Researcher: The target is peptidyl-prolyl cis-trans isomerase: MPNPIARFETSAGTFACELFLDRTPITASNVVDLIERGFYDGVHFHRVIRDFMLQFGCPHAKDAKSSRAGTGGPEPASTFTNLATGATMTRDAREGNIPDEFADETSNDVGALSMANTGAPNSGGSQFFINTAHNDFLDHWRDDLSDSRHPVFGKVIEGMDVVRKIEATKTDRNDAPVTPVKMIRATVQR

The starting minibinder is: MSKELEEKVIEVVDENFVKPMKGELLDYEVEPSEVPNSWIVDFVTRTKDSDTGEIKIREWRAKVRLLDDGSFRLRSIILMGTLDEQ

The two are predicted to dock like this:
């Protein structure tokens, strides 16, 4: 099965990402499910830090001014299909989290998509970031797993100039874009 | 904690995060963590936006580890908050 291609139509332009179903099947399948449900549609980038990364995927950030942006995740106890195995997966009953998936050793390099989390084990859900710098200190596989839990699950394959445009946007005190950057529509081709 | 050890720990944060972000390290505090050969670093950076000239002051927490080969490694970075420029 080829890796899915996600297309992210934003208010700053469109970019496309390969999702690593072949390397991180649980994480990639989770993101495919959320895209297909329309979960990301209308959500804003809520944290943008030049020379570091862009963070996205919190459902509270449908309101561009939400003070809760960054605290949300998928619907608790919701299900999705692991596209590599056909198995039904159930998200955590409290926060909607998925298990940490550390089988792959792809680095948090420029253009890599990686799961955001709270620092606790198994705390990734819907939020992810796009690396705009080489952030190898986030790699879970370098040395041991206790300190970092950011598995790479995809990469930008088209529209890195759009990613750089988002990176360059003016941001407020809390690193949120002053002119909101909205995900108009996310789609995926399996 | 020895001054030499503290300097090695903060150097890792500066070289692998602060400088690549084009930032200036303003202040730091290094403490041992519960995990052996590990330190928690609370630090403050200053950056200047290349497009607008806006100054950002940010508070971070990092973890640093000493590996079996004797090298120090930066292992995590968390943004703790932002401050207004003084």
């Amino acid at each position: 099965m080829p890796n899915p291609i996600a297309r992210f139509e934003t208010s700053a332009g469109t970019f496309a990402c390969e999702l690593f179903l072949d390397r991180t099947p649980i994480t990639a399948s989770n993101v495919v499910d959320l895209i297909e449900r329309g979960f990301y549609d209308g959500v804003h980038f809520h944290r943008v830090i030049r020379d570091f990364m862009l963070q996205f995927g919190c459902p509270h950030a449908k309101d561009a001014k939400s003070s809760r942006a960054g605290t949300g995740g998928p619907e608790p106890a919701s299900t999705f299909t692991n596209l590599a195995t056909g198995a039904t997966m159930t998200r955590d009953a409290r926060e909607g989290n998925i298990p940490d998936e550390f089988a792959d050793e792809t680095s948090n390099d420029v253009g890599a998509l990686s799961m955001a989390n709270t620092g606790a084990p198994n705390s990734g859900g819907s939020q992810f970031f796009i690396n705009t710098a080489h952030n190898d200190f986030l790699d879970h596989w370098r040395d041991d797993l206790s300190d970092s839990r950011h598995p790479v699950f995809g990469k930008v394959i088209e529209g890195m100039d759009v990613v750089r445009k988002i990176e360059a946007t003016k941001t407020d005190r809390n690193d949120a874009p002053v002119t909101p950057v909205k995900m108009i529509r996310a789609t995926v081709q399996r | 904690m020895s001054k030499e050890l503290e300097e090695k720990v903060i150097e890792v944060v500066d070289e692998n995060f602060v400088k690549p972000m084009k930032g200036e390290l303003l202040d730091y505090e290094v403490e041992p963590s519960e995990v052996p050969n590990s330190w928690i670093v609370d630090f403050v950076t200053r950056t200047k936006d290349s497009d607008t000239g806006e100054i950002k002051i940010r508070e971070w927490r990092a973890k640093v580890r000493l590996l079996d080969d004797g090298s120090f490694r930066l292992r995590s970075i968390i943004l703790m908050g932002t401050l207004d420029e003084q």

Modeller: All structures and binding effects here are predictions, so experiments might show something different.

Researcher: Binder Asp49, in strand 2, forms a salt bridge with target Arg50. What does p.Asp49Trp do?

Modeller: It is predicted to stabilize the complex, and this mutant becomes the template for further mutations. The tryptophan lies against target Arg50, plausibly because a broad ring suits arginine's flat charged group. Binder Glu54 also gains contacts with target Lys170 and Thr171.

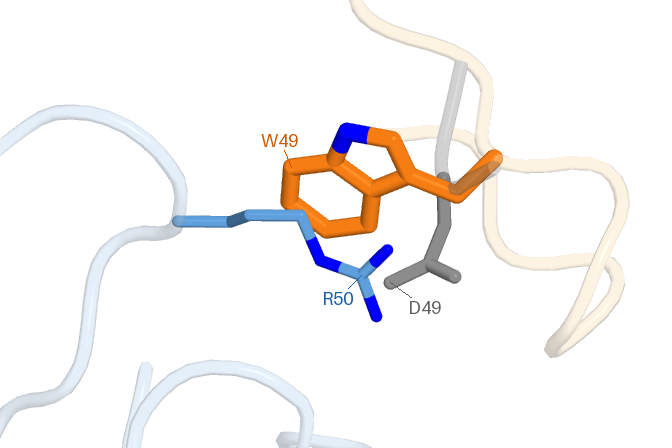
Close-up of p.Asp49Trp, with the old side chain gray, the new one orange and target Arg50 blue. The close-ups each come from a single predicted structure, whose polar contacts are dashed; the text counts only contacts that most of the models share.

Researcher: What about p.Arg58Asn/p.Ile77Leu? In strand 3, Arg58 touches target Ile49 and pairs with Asp175; in strand 4, Ile77 rests against target Phe137.

Modeller: Together they are predicted to destabilize the complex greatly. No reliable binding arrangement emerges. Losing the salt bridge may matter, but neither mutation can be blamed alone.

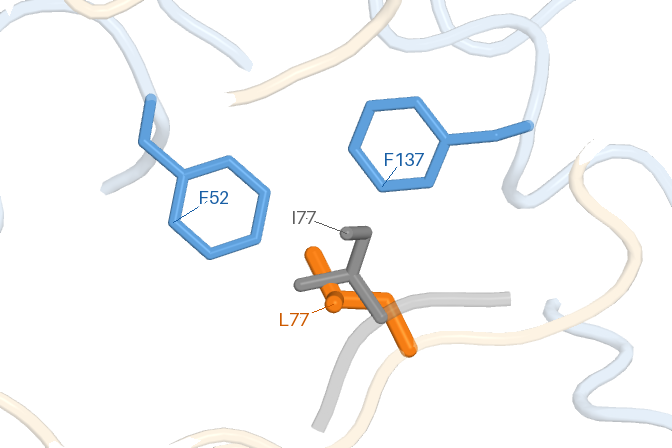
The p.Ile77Leu site with target Phe52 and Phe137.

Researcher: Binder Glu54, in strand 3, touches target Lys170 and hydrogen-bonds to Thr171. How does p.Glu54Arg fare?

Modeller: It is predicted to destabilize the complex severely, leaving the binder's placement uncertain. A positive charge beside target Lys170 is probably repelled.

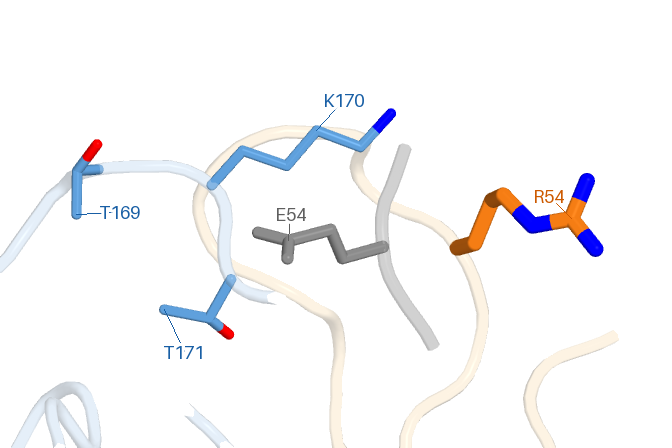
The p.Glu54Arg mutant laid onto the template's pose, with target Thr169, Lys170 and Thr171.

Researcher: And p.Ser50Leu/p.Glu54Lys, changing that same glutamate and a loop serine with no steady target contact?

Modeller: Strong destabilization is predicted again, with no dependable pose. This fits charge repulsion at binder position 54, although the leucine could contribute.

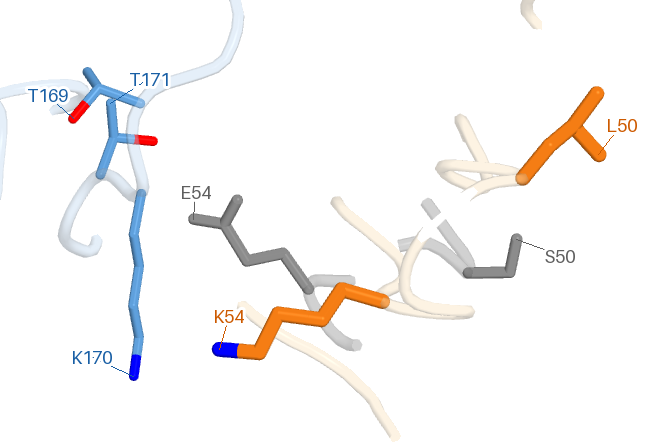
Close-up of p.Ser50Leu/p.Glu54Lys with target Thr169, Lys170 and Thr171.

Researcher: Binder Leu74, in strand 4, sits against target Phe137. What happens with p.Leu74Ile?

Modeller: The swap is predicted to destabilize the complex. Isoleucine still touches that ring, but binder Lys63 loses contact with target Asp147. Branching nearer the backbone may fit less well, though the contacts give no clear explanation.

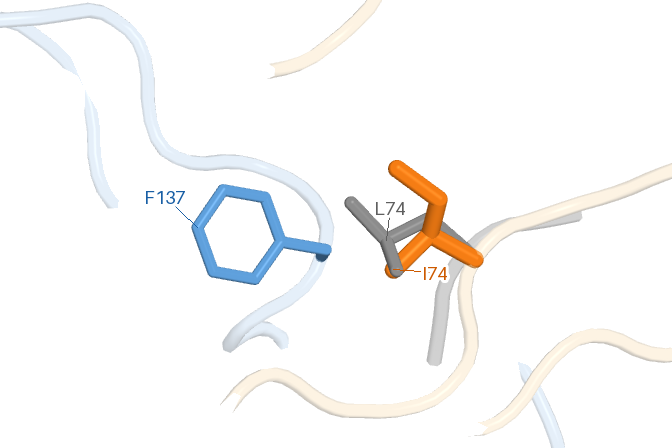
The p.Leu74Ile site with target Phe137.

Researcher: Consider p.Glu24Arg/p.Glu54Gln. Glu24, in strand 1, has no lasting target contact, while Glu54 meets target Lys170 and Thr171.

Modeller: This pair is predicted to stabilize the complex and joins the template. Gln54 still touches target Lys170 and bonds to Thr171's backbone, and binder Thr52 now reaches that lysine too. Arg24 finds no steady partner. Position 54 apparently tolerates a neutral amide, but the credit cannot be divided between the mutations.

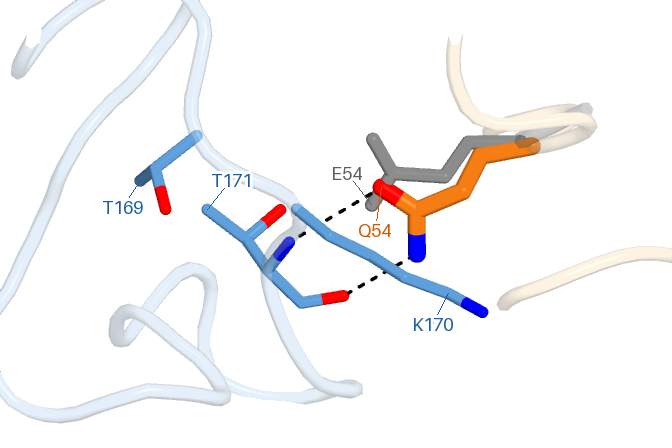
Close-up of p.Glu54Gln with target Thr169, Lys170 and Thr171.

Researcher: Binder Leu79, in strand 4, leans on target Arg47. What follows from p.Leu79Lys?

Modeller: Lysine is predicted to stabilize the complex and is carried forward. It forms a salt bridge with target Asp175 and a hydrogen bond to Arg173's backbone. Leucine can make neither, which likely explains the gain.

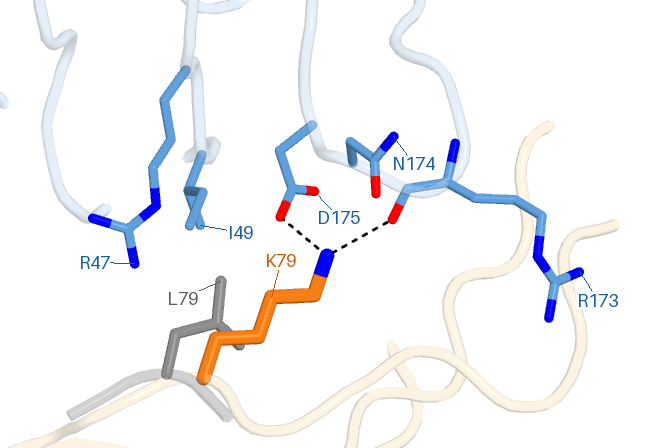
The p.Leu79Lys site with target Arg47, Arg173 and Asp175.

Researcher: Further along strand 4, Thr82 contacts target Arg173 through packing and hydrogen bonds involving the backbone. What about p.Thr82Trp?

Modeller: It is predicted to destabilize the complex. The tryptophan instead meets target Phe52, Met53 and Phe129. These hydrophobic contacts seemingly fail to repay the lost hold on the Arg173 loop.

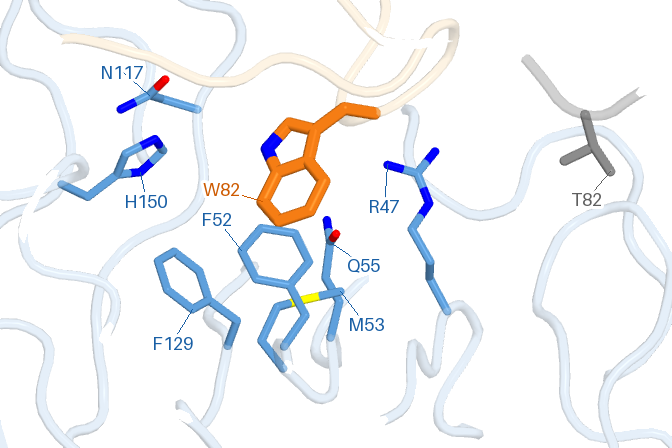
Close-up of p.Thr82Trp, the old binder laid onto the new pose, with target Phe52, Met53 and Phe129.

Researcher: How does p.Trp49Asp/p.Asp84Pro compare? Trp49 lies against target Arg50, and loop residue Asp84 has no steady contact in this template.

Modeller: The prediction is a less stable complex. Asp49 regains its salt bridge and Pro84 stays unengaged, while binder Thr52 loses target Lys170 and binder Lys56 loses its bond to Thr171's backbone. The tryptophan may support those neighbours, though proline's effect is not separated.

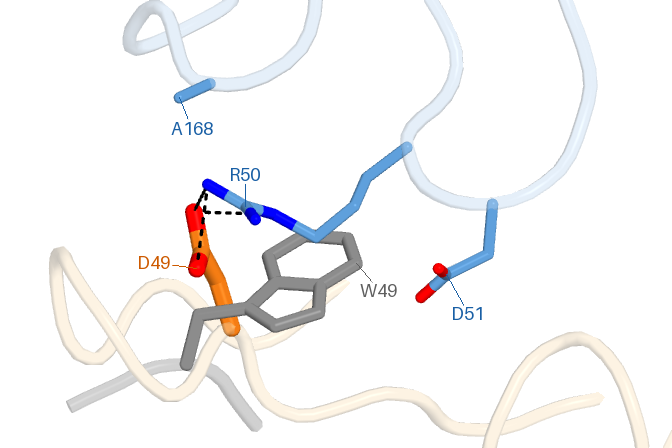
The p.Trp49Asp site with target Arg50, Asp51 and Ala168.

Researcher: And p.Asn16Ser/p.Trp49Asp/p.Ile78Met? Besides that tryptophan, it changes Asn16 in helix 1, which grazes target Phe137, and Ile78 in strand 4, which lacks a regular partner.

Modeller: These are predicted to destabilize the complex. Ser16 and Met78 only brush target Phe137 and Thr118, respectively. Asp49 pairs with target Arg50, but the same contacts of binder Thr52 and Lys56 disappear, hinting again at a role for tryptophan.

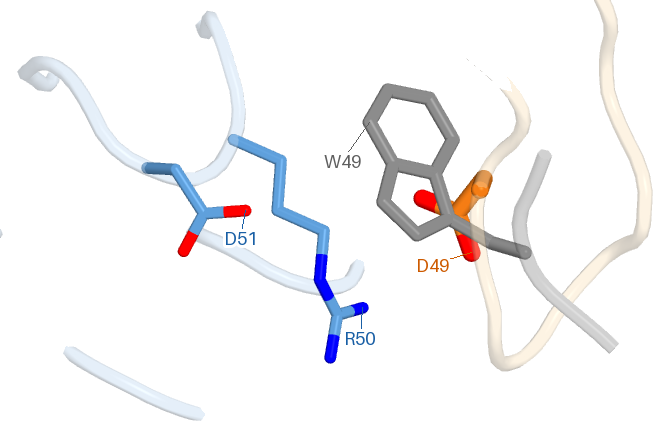
Close-up of p.Trp49Asp with target Arg50 and Asp51.

Researcher: Take p.Pro20Leu/p.Arg58Tyr/p.Arg73Glu. Loop residue Pro20 skims target Asp51, and Arg58 pairs with target Asp175. Arg73, in strand 4, pairs with target Asp143, touches the like-charged Arg142 and bonds to the backbones of Asp136 and Asp139.

Modeller: The combination is predicted to destabilize the complex greatly, and no trustworthy pose remains. Removing two arginines that face aspartates is a plausible cause, though individual effects are unknown.

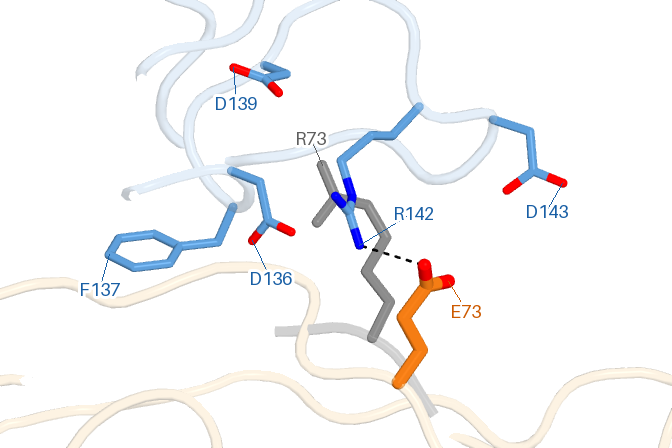
The p.Arg73Glu site with target Asp136, Asp139, Arg142 and Asp143.

Researcher: What if p.Thr82Lys replaces the threonine that holds target Arg173?

Modeller: A large loss of stability is predicted. Lys82 makes no lasting contact, and binder Lys79 loses its bond to target Arg173's backbone. Together with the tryptophan result, this suggests that the site prefers a small polar residue.

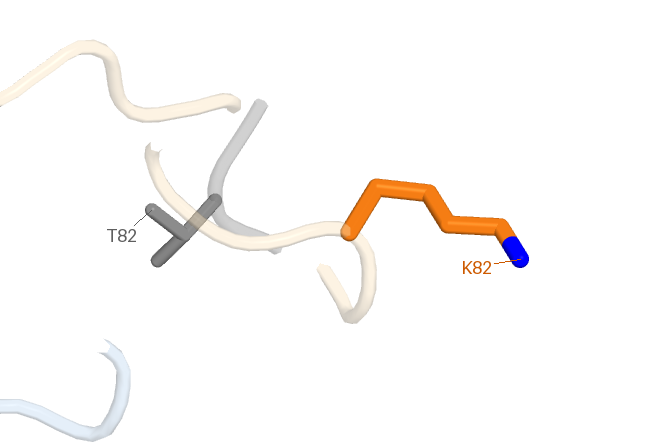
Close-up of p.Thr82Lys, the old binder laid onto the new pose, with no target residue near enough to draw.

Researcher: Binder Arg65, in strand 3, forms a salt bridge with target Asp144 and touches Leu145. What does p.Arg65Gly do?

Modeller: It is predicted to destabilize the complex. Both contacts vanish with the side chain, which probably accounts for the cost; glycine may also loosen the strand.

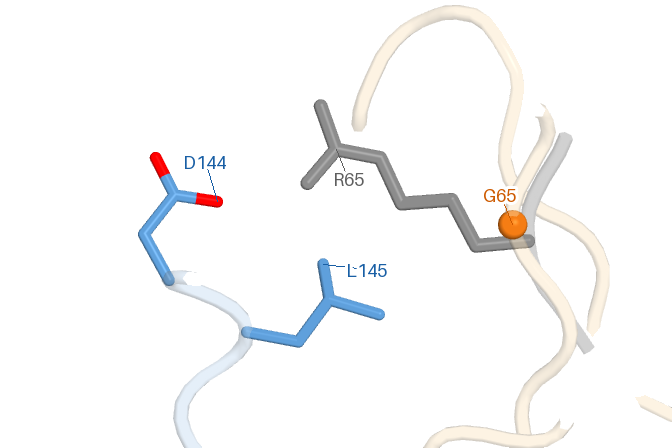
The p.Arg65Gly site with target Asp144 and Leu145.

Researcher: Binder Ser76, in strand 4, only grazes target Phe137 and Ser148. How about p.Ser76Thr?

Modeller: Predicted stability is essentially unchanged, so the template stays. Threonine bonds to target Asp147 and touches Ser148, but binder Arg73 loses its bond to target Asp136's backbone. Gains and losses may cancel.

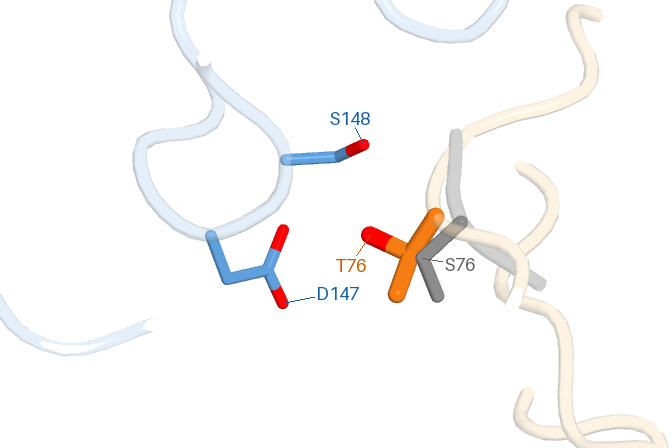
Close-up of p.Ser76Thr with target Asp147 and Ser148.

Researcher: And p.Ser38Val/p.Asp42Asn/p.Ser76Gly, changing that serine plus two strand 2 residues without steady target contacts?

Modeller: The trio is predicted to stabilize the complex, and this mutant becomes the template. Val38 meets target Leu145, Gly76 forms a backbone-to-backbone hydrogen bond with target Phe137, and Asn42 remains unengaged. Hydrophobic packing and a closer backbone approach could both help, but neither is isolated.

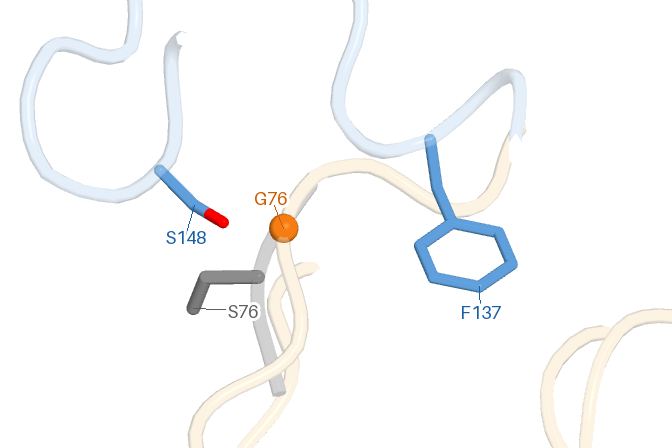
The p.Ser76Gly site with target Phe137 and Ser148.

Researcher: What about p.Trp39Tyr/p.Trp49Asp/p.Ile78Met? Trp39, in strand 2, has no regular partner, Trp49 lies against target Arg50, and Ile78 now touches target Asp147.

Modeller: They are predicted to destabilize the complex. Tyr39 finds no partner, Met78 brushes target Thr118, and Asp49 restores its salt bridge. Binder Thr52 and Lys56 lose the same contacts as in every mutant returning to aspartate, which points toward the tryptophan without excluding the other mutations.

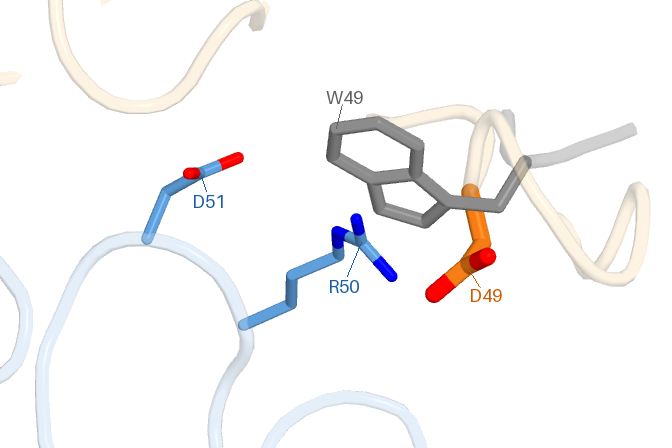
The p.Trp49Asp site with target Arg50 and Asp51.

Researcher: Which design comes out best overall?

Modeller: The one carrying p.Glu24Arg/p.Ser38Val/p.Asp42Asn/p.Asp49Trp/p.Glu54Gln/p.Ser76Gly/p.Leu79Lys. It is predicted to form a far more stable complex than the starting binder, with a confidently modelled interface.

Its sequence is: MSKELEEKVIEVVDENFVKPMKGRLLDYEVEPSEVPNVWIVNFVTRTKWSDTGQIKIREWRAKVRLLDDGSFRLRGIIKMGTLDEQ

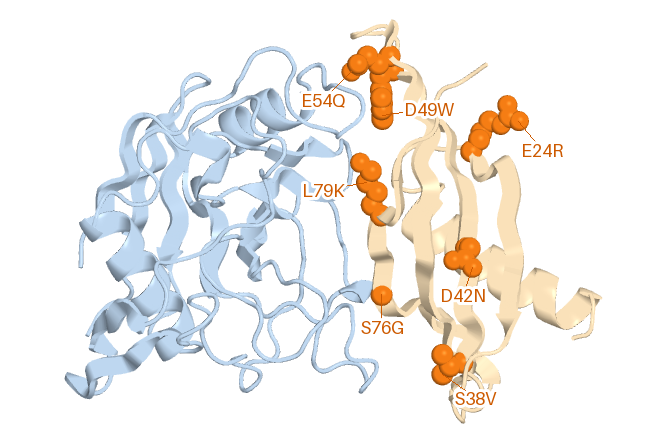
The whole final complex, with the target pale blue, the binder pale orange and side chains that differ from the start as orange spheres.

Researcher: What does this target want from a binder?

Modeller: The predictions favor hydrophobic side chains over target Ile49, Phe52 and Phe137, supplied by binder Phe17, Trp60, Leu74 and Ile77. Around them, they favor positive residues facing aspartates: binder Lys56, Arg58 and Lys79 at target Asp175, binder Lys22 at target Asp51, and binder Arg75, Arg65 and Lys63 at target Asp143, Asp144 and Asp147.

A salt bridge is not always the preferred option, since tryptophan at binder position 49 is predicted to outdo aspartate against target Arg50. Small, polar Thr82 suits the target's Arg173 loop. Neutral Gln54, hydrophobic Val38 and tiny Gly76 are favored too, though only as parts of combinations.

On the binder, the predictions argue against positive charge at 54, long or bulky residues at 82, isoleucine at 74, and removing arginines that face the target's acidic loops.